# Mutating a minibinder against a LuxR-type regulator

The target was a LuxR C-terminal-related transcriptional regulator from Streptomycetaceae, possibly a single domain of it. Its site was a largely helical surface, addressed by a 91-residue minibinder.

Target sequence: MHQLITHACPECASSPTGSRQGCGGPTDLERELLALLAQGLTDATVAKRLNMSLRTERRMVAELMRRLGASGRFEAGVKAARRRWI

Starting binder: MSIEEKVEKIVDKIVEKFKFSEEQKEEFKKQITPSFLELALELVKNGEIEALRAGISFSGFYPLIFDDESEEKRRKLQEEIFESFIEIAKQ

A model of the two together, with the target as the first chain:
């Protein structure tokens, strides 16, 4: 039910794109990445599981942290849990 | 006990239990900052245990354990950090 209104949610209002990835929720791929991080897996393991380079995985993590407004990985995990992204 | 002293106590306990090298100890100290512990303690007091676990899991502590060394060792480290936060919050 919730998954918030994609075009009018608070996160969407603050996003310059305002349409998809910036609309307060992760994409399917980003959600898979977040789920693996929540299991305590390393970036290298996550990248392998998702069949992407470590560099690409780290870039996605950095983007997700920026969208969460987190200055570090601990805070990112906290905010992701609070927002039910995981 | 000050937040800095609590950080030092947790760091020393983990370093000894997991036998961190000096290099690993210094990297671990960079990740267990006073602001990190303050947020962790807040989460415990608020009952936000899932958020606390997520924060610990996301931190991963990669530089200390190495990427592919051992999932079991990494999990045990994260468990010990979690238990340390719970224990300190009771004080």

The site ran from target Leu37 and Ala38 through the Gly40–Thr42 loop, and included the helix bearing Arg73, Phe74, Gly77 and Val78. All structures and binding effects described here were computed, not measured. Each mutant was built on the best design so far and compared with it; mutations always refer to the binder.

## G55Q + D68W + R74L

Gly55 grazed target Phe74, Gly77 and Val78, Arg74 lay against target Thr42, and Asp68 had no steady contact. Per the model, the mutant probably impaired recognition severely. Gln55 pressed on target Phe74 and Val78 while binder Leu43 and Leu52 lost Phe74, suggesting crowding.

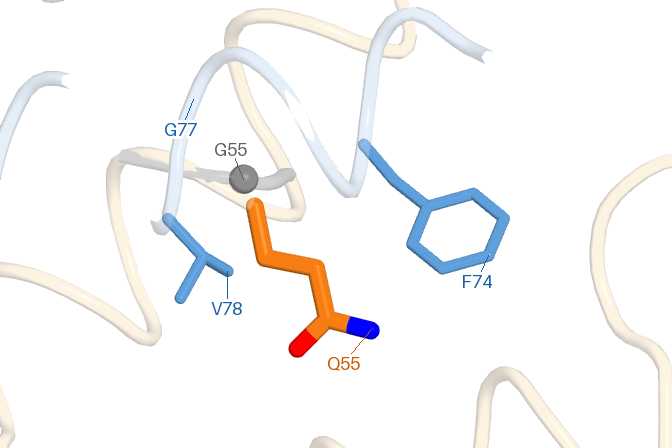
G55Q beside target Phe74, Gly77 and Val78, with the old residue gray, the new orange and the target blue. Throughout, dashed lines are the polar contacts of just the one model drawn; some don't hold up in repeat predictions, and the text doesn't count them.

## L39E + Y62R + Q78N

Leu39 contacted target Phe74 and Glu75, Tyr62 hydrogen-bonded to target Asp43 and Arg73, and Gln78 to the target's Gly40 backbone. Scoring suggested essentially unchanged binding. All three replacements made little or no contact, so those interactions looked dispensable.

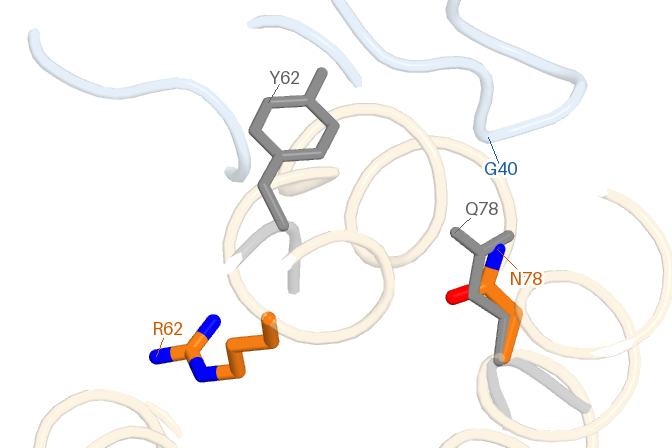
Y62R and Q78N near target Gly40, with the old binder superimposed on the new pose.

## F58Y + Y62F + F85Y

Phe58 sat among target Leu34, Leu37, Ala38, Ala76 and Gly77; Tyr62 bonded to target Asp43 and Arg73; Phe85 had no steady contact. For predicted binding, the combination was very harmful. Phe62 kept only target Thr42, and Tyr58 bonded to the target's Leu34 backbone. A hydroxyl may have suited this nonpolar pocket poorly.

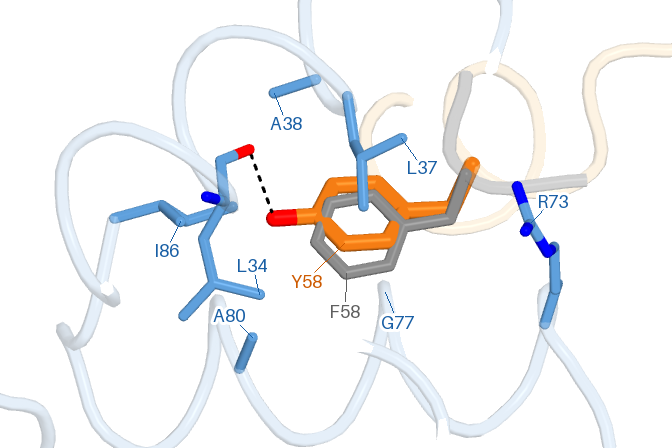
F58Y among target Leu34, Leu37, Ala38 and Gly77.

## F58L + R74Q + R75K

Phe58 filled that pocket, Arg74 rested on target Thr42, and Arg75 had no steady partner. Per the model, these mutations probably enhanced recognition, and all were carried forward. Leu58 retained the backbone bond to target Arg73, Gln74 hydrogen-bonded to target Thr45 and the Thr42 backbone, and Lys75 reached target Gln39 and Leu41. A closer fit along the loop may have helped.

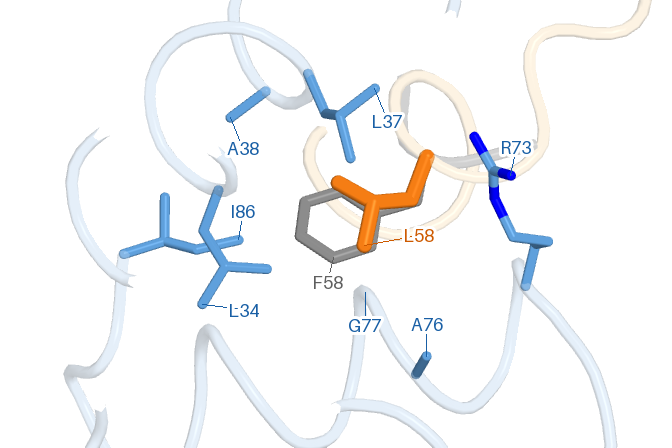
F58L beside target Leu37, Ala38, Arg73 and Gly77.

## E48D + G55L + Y62N

Glu48 formed a salt bridge with target Arg82, Gly55 skimmed the target's Phe74 helix, and Tyr62 bonded to its Gly40 backbone. Scoring suggested much poorer binding. No reliable pose emerged, leaving bulk at binder position 55 and a shortened acid at 48 as unconfirmed explanations.

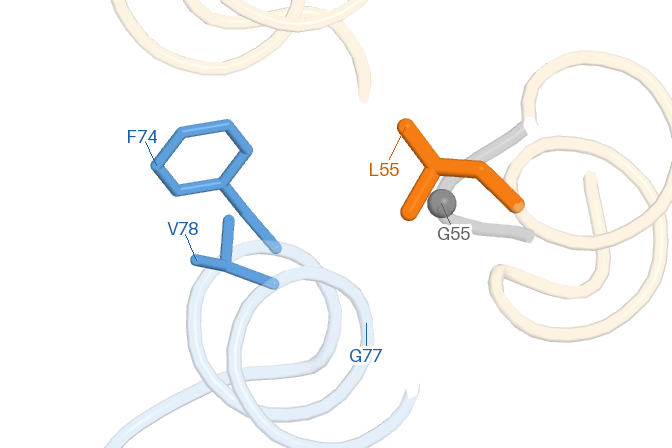
G55L with target Phe74, Gly77 and Val78.

## A54M + S57H + K75A

Ala54 sat against target Gly77, Ser57 bonded to the target's Ala38 backbone, and Lys75 touched target Gln39 and Leu41. For modelled binding, the change was very harmful. His57 kept the bond, Ala75 lost most contact, and Met54 spread to target Ala38, Ala81 and Ile86. The larger side chains may have disturbed a close helix fit.

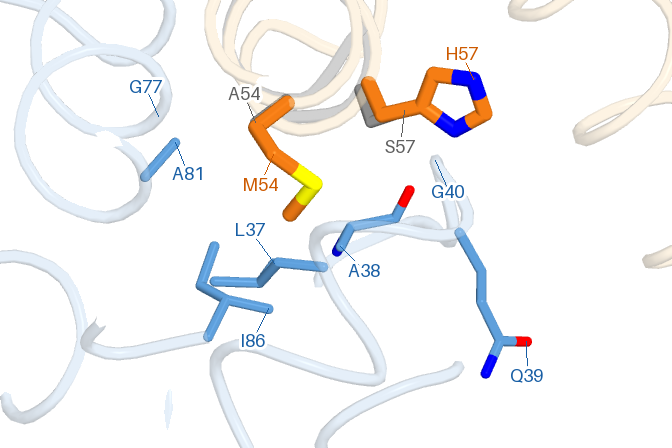
A54M and S57H near target Ala38, Gly77, Ala81 and Ile86.

## L39I + F66L + Q78S

Leu39 touched target Phe74, Phe66 brushed target Thr42, and Gln78 lay on target Gly40. Per the model, recognition probably stayed intact. Ile39 retained its contact, while Leu66 and Ser78 only grazed the loop, consistent with tolerant peripheral positions.

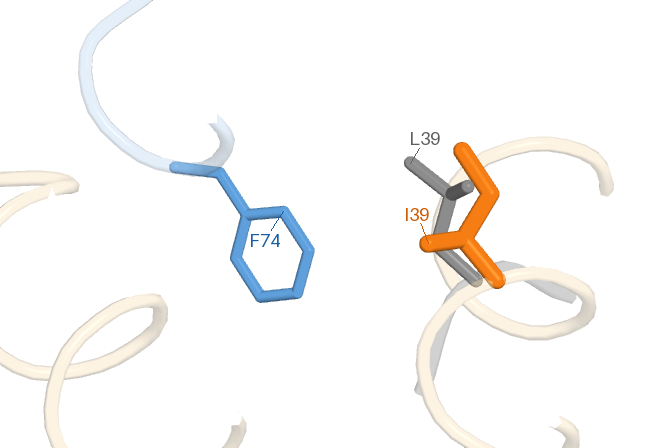
L39I against target Phe74.

## L52F + I56P + D67P

Leu52 leaned on target Phe74, Ile56 brushed it, and Asp67 hydrogen-bonded to target Thr42. Scoring suggested far poorer binding. The pose shifted, Phe52 left target Phe74, and Pro67 had no steady contact. Pro56 touched that ring but, lacking an amide hydrogen, may have distorted binder helix 4.

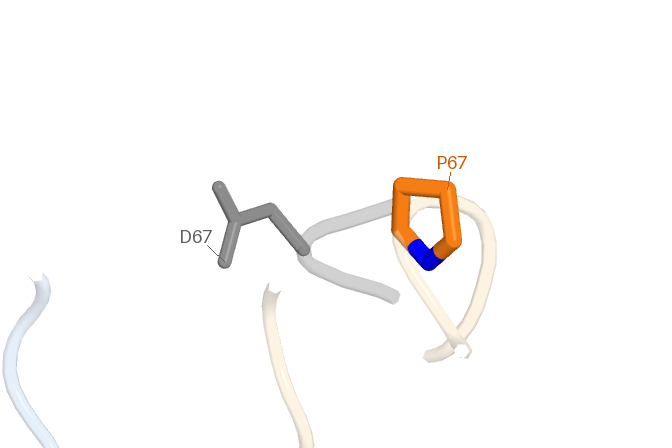
D67P with the old binder superimposed on the new pose and no target residue close enough to draw.

## A54G + L58V + F61Y

Ala54 and Leu58 both contacted target Gly77, with Leu58 also bonded to target Arg73; Phe61 had no steady partner. For predicted binding, the mutant was very harmful. The binder shifted, Tyr61 reached target Thr42, and Val58 lost the backbone bond. Glycine and valine, both weaker helix formers, may have loosened helix 4 and underfilled the site.

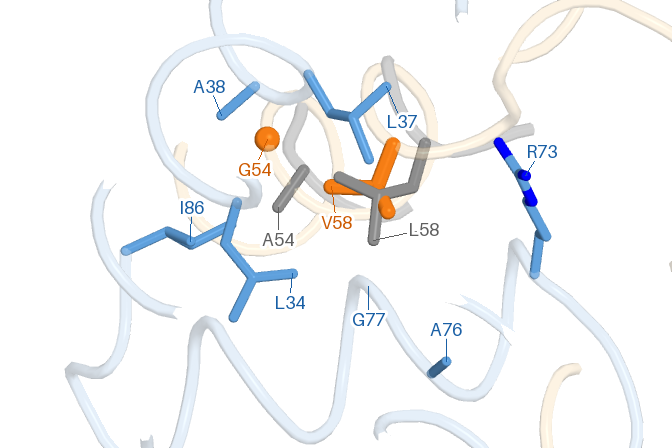
L58V and A54G near target Leu37, Ala38 and Gly77.

## F36M + S57A + Q78N

Phe36 contacted target Phe74, Ser57 bonded to the target's Ala38 backbone, and Gln78 touched target Gly40. Per the model, the mutant probably enhanced recognition, and it became the best design so far. Each replacement kept its partner, although Ala57 gave up the hydrogen bond. The contacts did not explain the gain; methionine's flexibility or alanine's helix preference might have contributed.

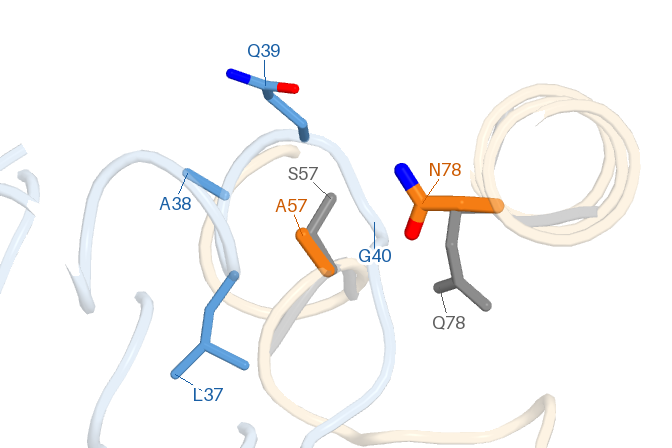
S57A and Q78N beside target Ala38, Gln39 and Gly40.

## K19G + P63E + D67P

Pro63 rested on target Thr42, while Lys19 and, by now, Asp67 had no steady contacts. Scoring suggested little change in binding, so the earlier design stayed. Glu63 bonded to the backbone of target Asp43 but approached its negative charge, effects that may have cancelled.

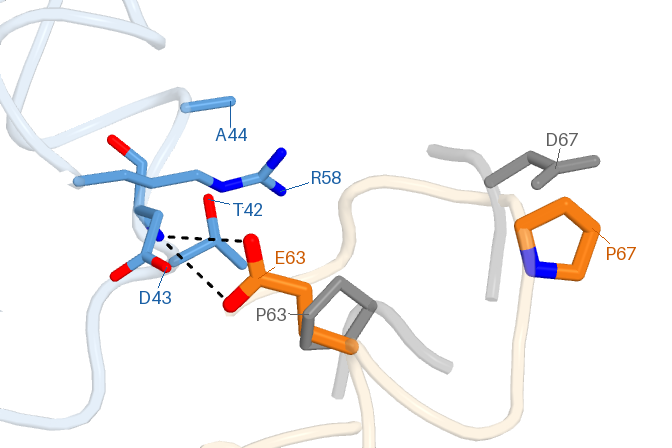
P63E and D67P near target Thr42, Asp43 and Ala44.

## L43A + E69N + E71R

Leu43 touched target Phe74 and Val78, while Glu69 and Glu71 formed salt bridges with target Lys48 and Arg49, respectively. For predicted binding, the changes were inconsequential. All those contacts disappeared, but Arg71 bonded to the target's Gln39 backbone and binder Leu39 reached target Val78, perhaps compensating.

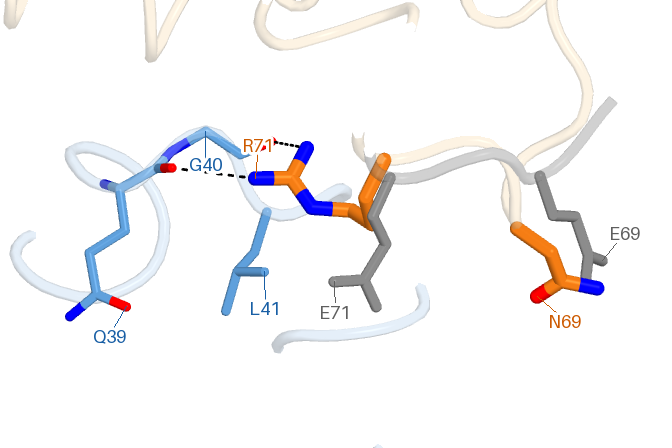
E71R and E69N with target Gln39, Gly40 and Leu41, the old binder superimposed on the new pose.

## E48M + G55E + S59Y

Glu48 paired with target Arg82, while Gly55 and Ser59 skimmed target Arg73 and Phe74. Per the model, the mutant probably impaired recognition greatly. The salt bridge vanished, Tyr59 met target Phe74, and binder Leu52 lost it. Glu55 made backbone hydrogen bonds along that target helix, but these may not have repaid crowding and charge burial.

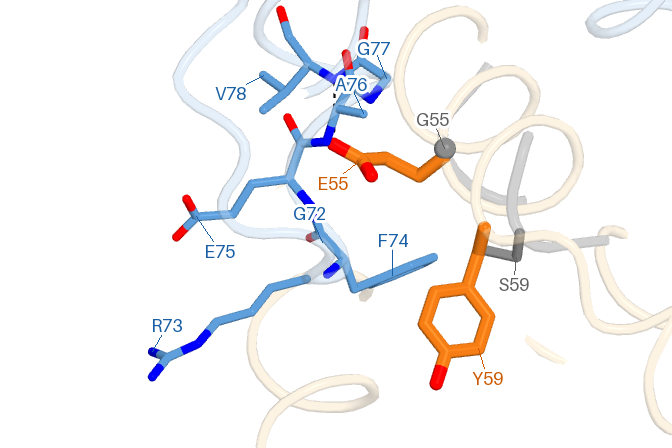
G55E and S59Y along target Arg73, Phe74, Gly77 and Val78.

## M36F + L43I + E69R

Met36 and Leu43 contacted target Phe74, Leu43 also touched Val78, and Glu69 paired with target Lys48. Scoring suggested much poorer binding. Phe36 and Ile43 kept their partners, but Arg69 had none, and binder Gln74 lost its bond to target Thr45. Since asparagine at 69 had been tolerated, charge repulsion or altered packing seemed likelier than the missing salt bridge alone.

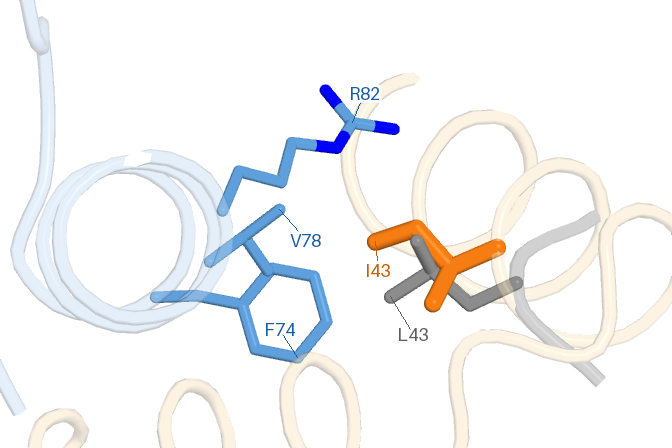
L43I with target Phe74, Val78 and Arg82.

## A54Q + G55V + Q74Y

Ala54 and Gly55 faced target Gly77, and Gln74 hydrogen-bonded to target Thr42 and Thr45. For modelled binding, the combination was very harmful. Tyr74 lost both bonds, Gln54 moved to target Ala38, and Val55 contacted target Val78 as binder Leu43 and Ala51 left it. Added bulk probably disrupted the close approach of the helices.

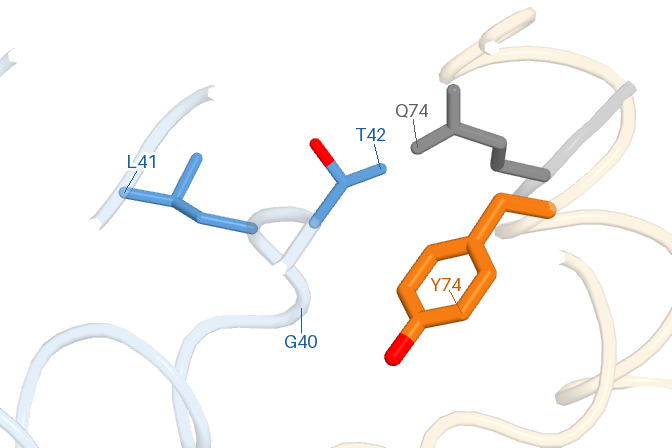
Q74Y beside target Gly40, Leu41 and Thr42, with the old binder superimposed on the new pose.

## V7I + L58F + Y62A

Leu58 touched target Leu37 and Gly77, Tyr62 lay on target Thr42, and Val7 had no steady contact. Per the model, recognition probably remained intact. Phe58 regained its broad pocket contacts, while Ala62 barely reached the target. Unless these effects cancelled, the pocket accepted either hydrophobic residue and Tyr62 mattered little.

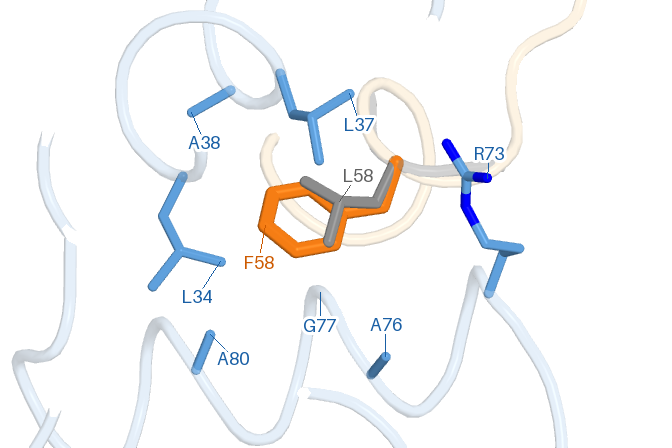
L58F among target Leu34, Leu37, Ala38 and Ala80.

## E50R + L52N + S59D

Glu50 brushed target Ala81, Leu52 rested on target Phe74, and Ser59 grazed that ring. Scoring suggested poorer binding. Arg50 bonded to the backbones of target Ala81 and Ile86, but Asn52 nearly lost target Phe74 and Asp59 lay against it. Polar surroundings probably suited the ring less well.

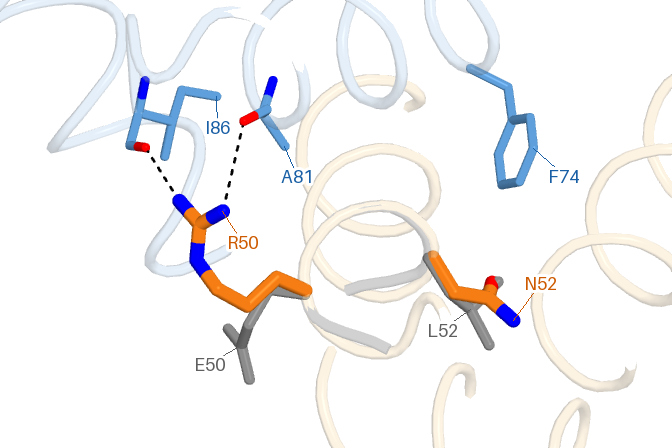
E50R and L52N near target Phe74, Ala81 and Ile86.

## The resulting design

The best design carried F36M + S57A + F58L + R74Q + R75K + Q78N. It had a confidently modelled interface and better predicted binding than the start.

Final binder: MSIEEKVEKIVDKIVEKFKFSEEQKEEFKKQITPSMLELALELVKNGEIEALRAGIALSGFYPLIFDDESEEKQKKLNEEIFESFIEIAKQ

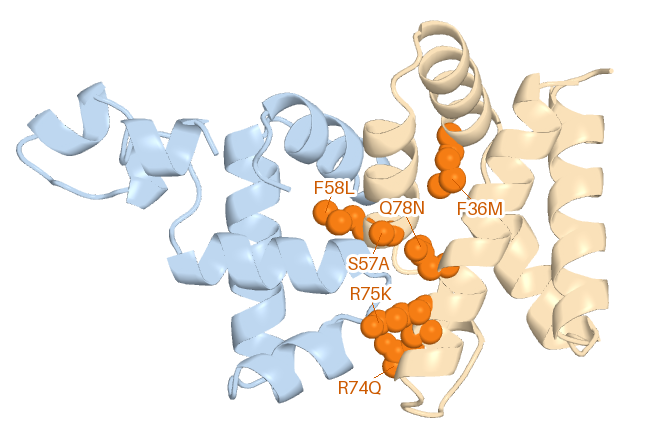
The final complex, with the target pale blue, the binder pale orange and mutated side chains as orange spheres.

## What the predictions favored

Mutations came in threes, so individual preferences remained inferences. The predictions favored a hydrophobic cradle for target Phe74 and Val78, built from binder Met36, Ala51, Leu52 and Ile56, with more latitude at 39 and 43. Binder helix 4 fitted best with Ala54 and Gly55 facing target Gly77, a small residue at 57, and leucine or phenylalanine at 58 beside target Leu37.

Around this core, they favored binder Gln74 bonding to target Thr42 and Thr45, Lys75 beside target Gln39, and Glu48 paired with target Arg82. Binder positions 62 and 78 appeared more flexible in their requirements.

The changes to avoid, judging by the company they kept in unfavorable predictions, were any side chain at binder position 55, replacement of Ala54 or Leu52, proline at 56, tyrosine or valine at 58, enlargement of Ser59, and a positive charge at 69. Extra contacts alone did not reliably improve predicted binding.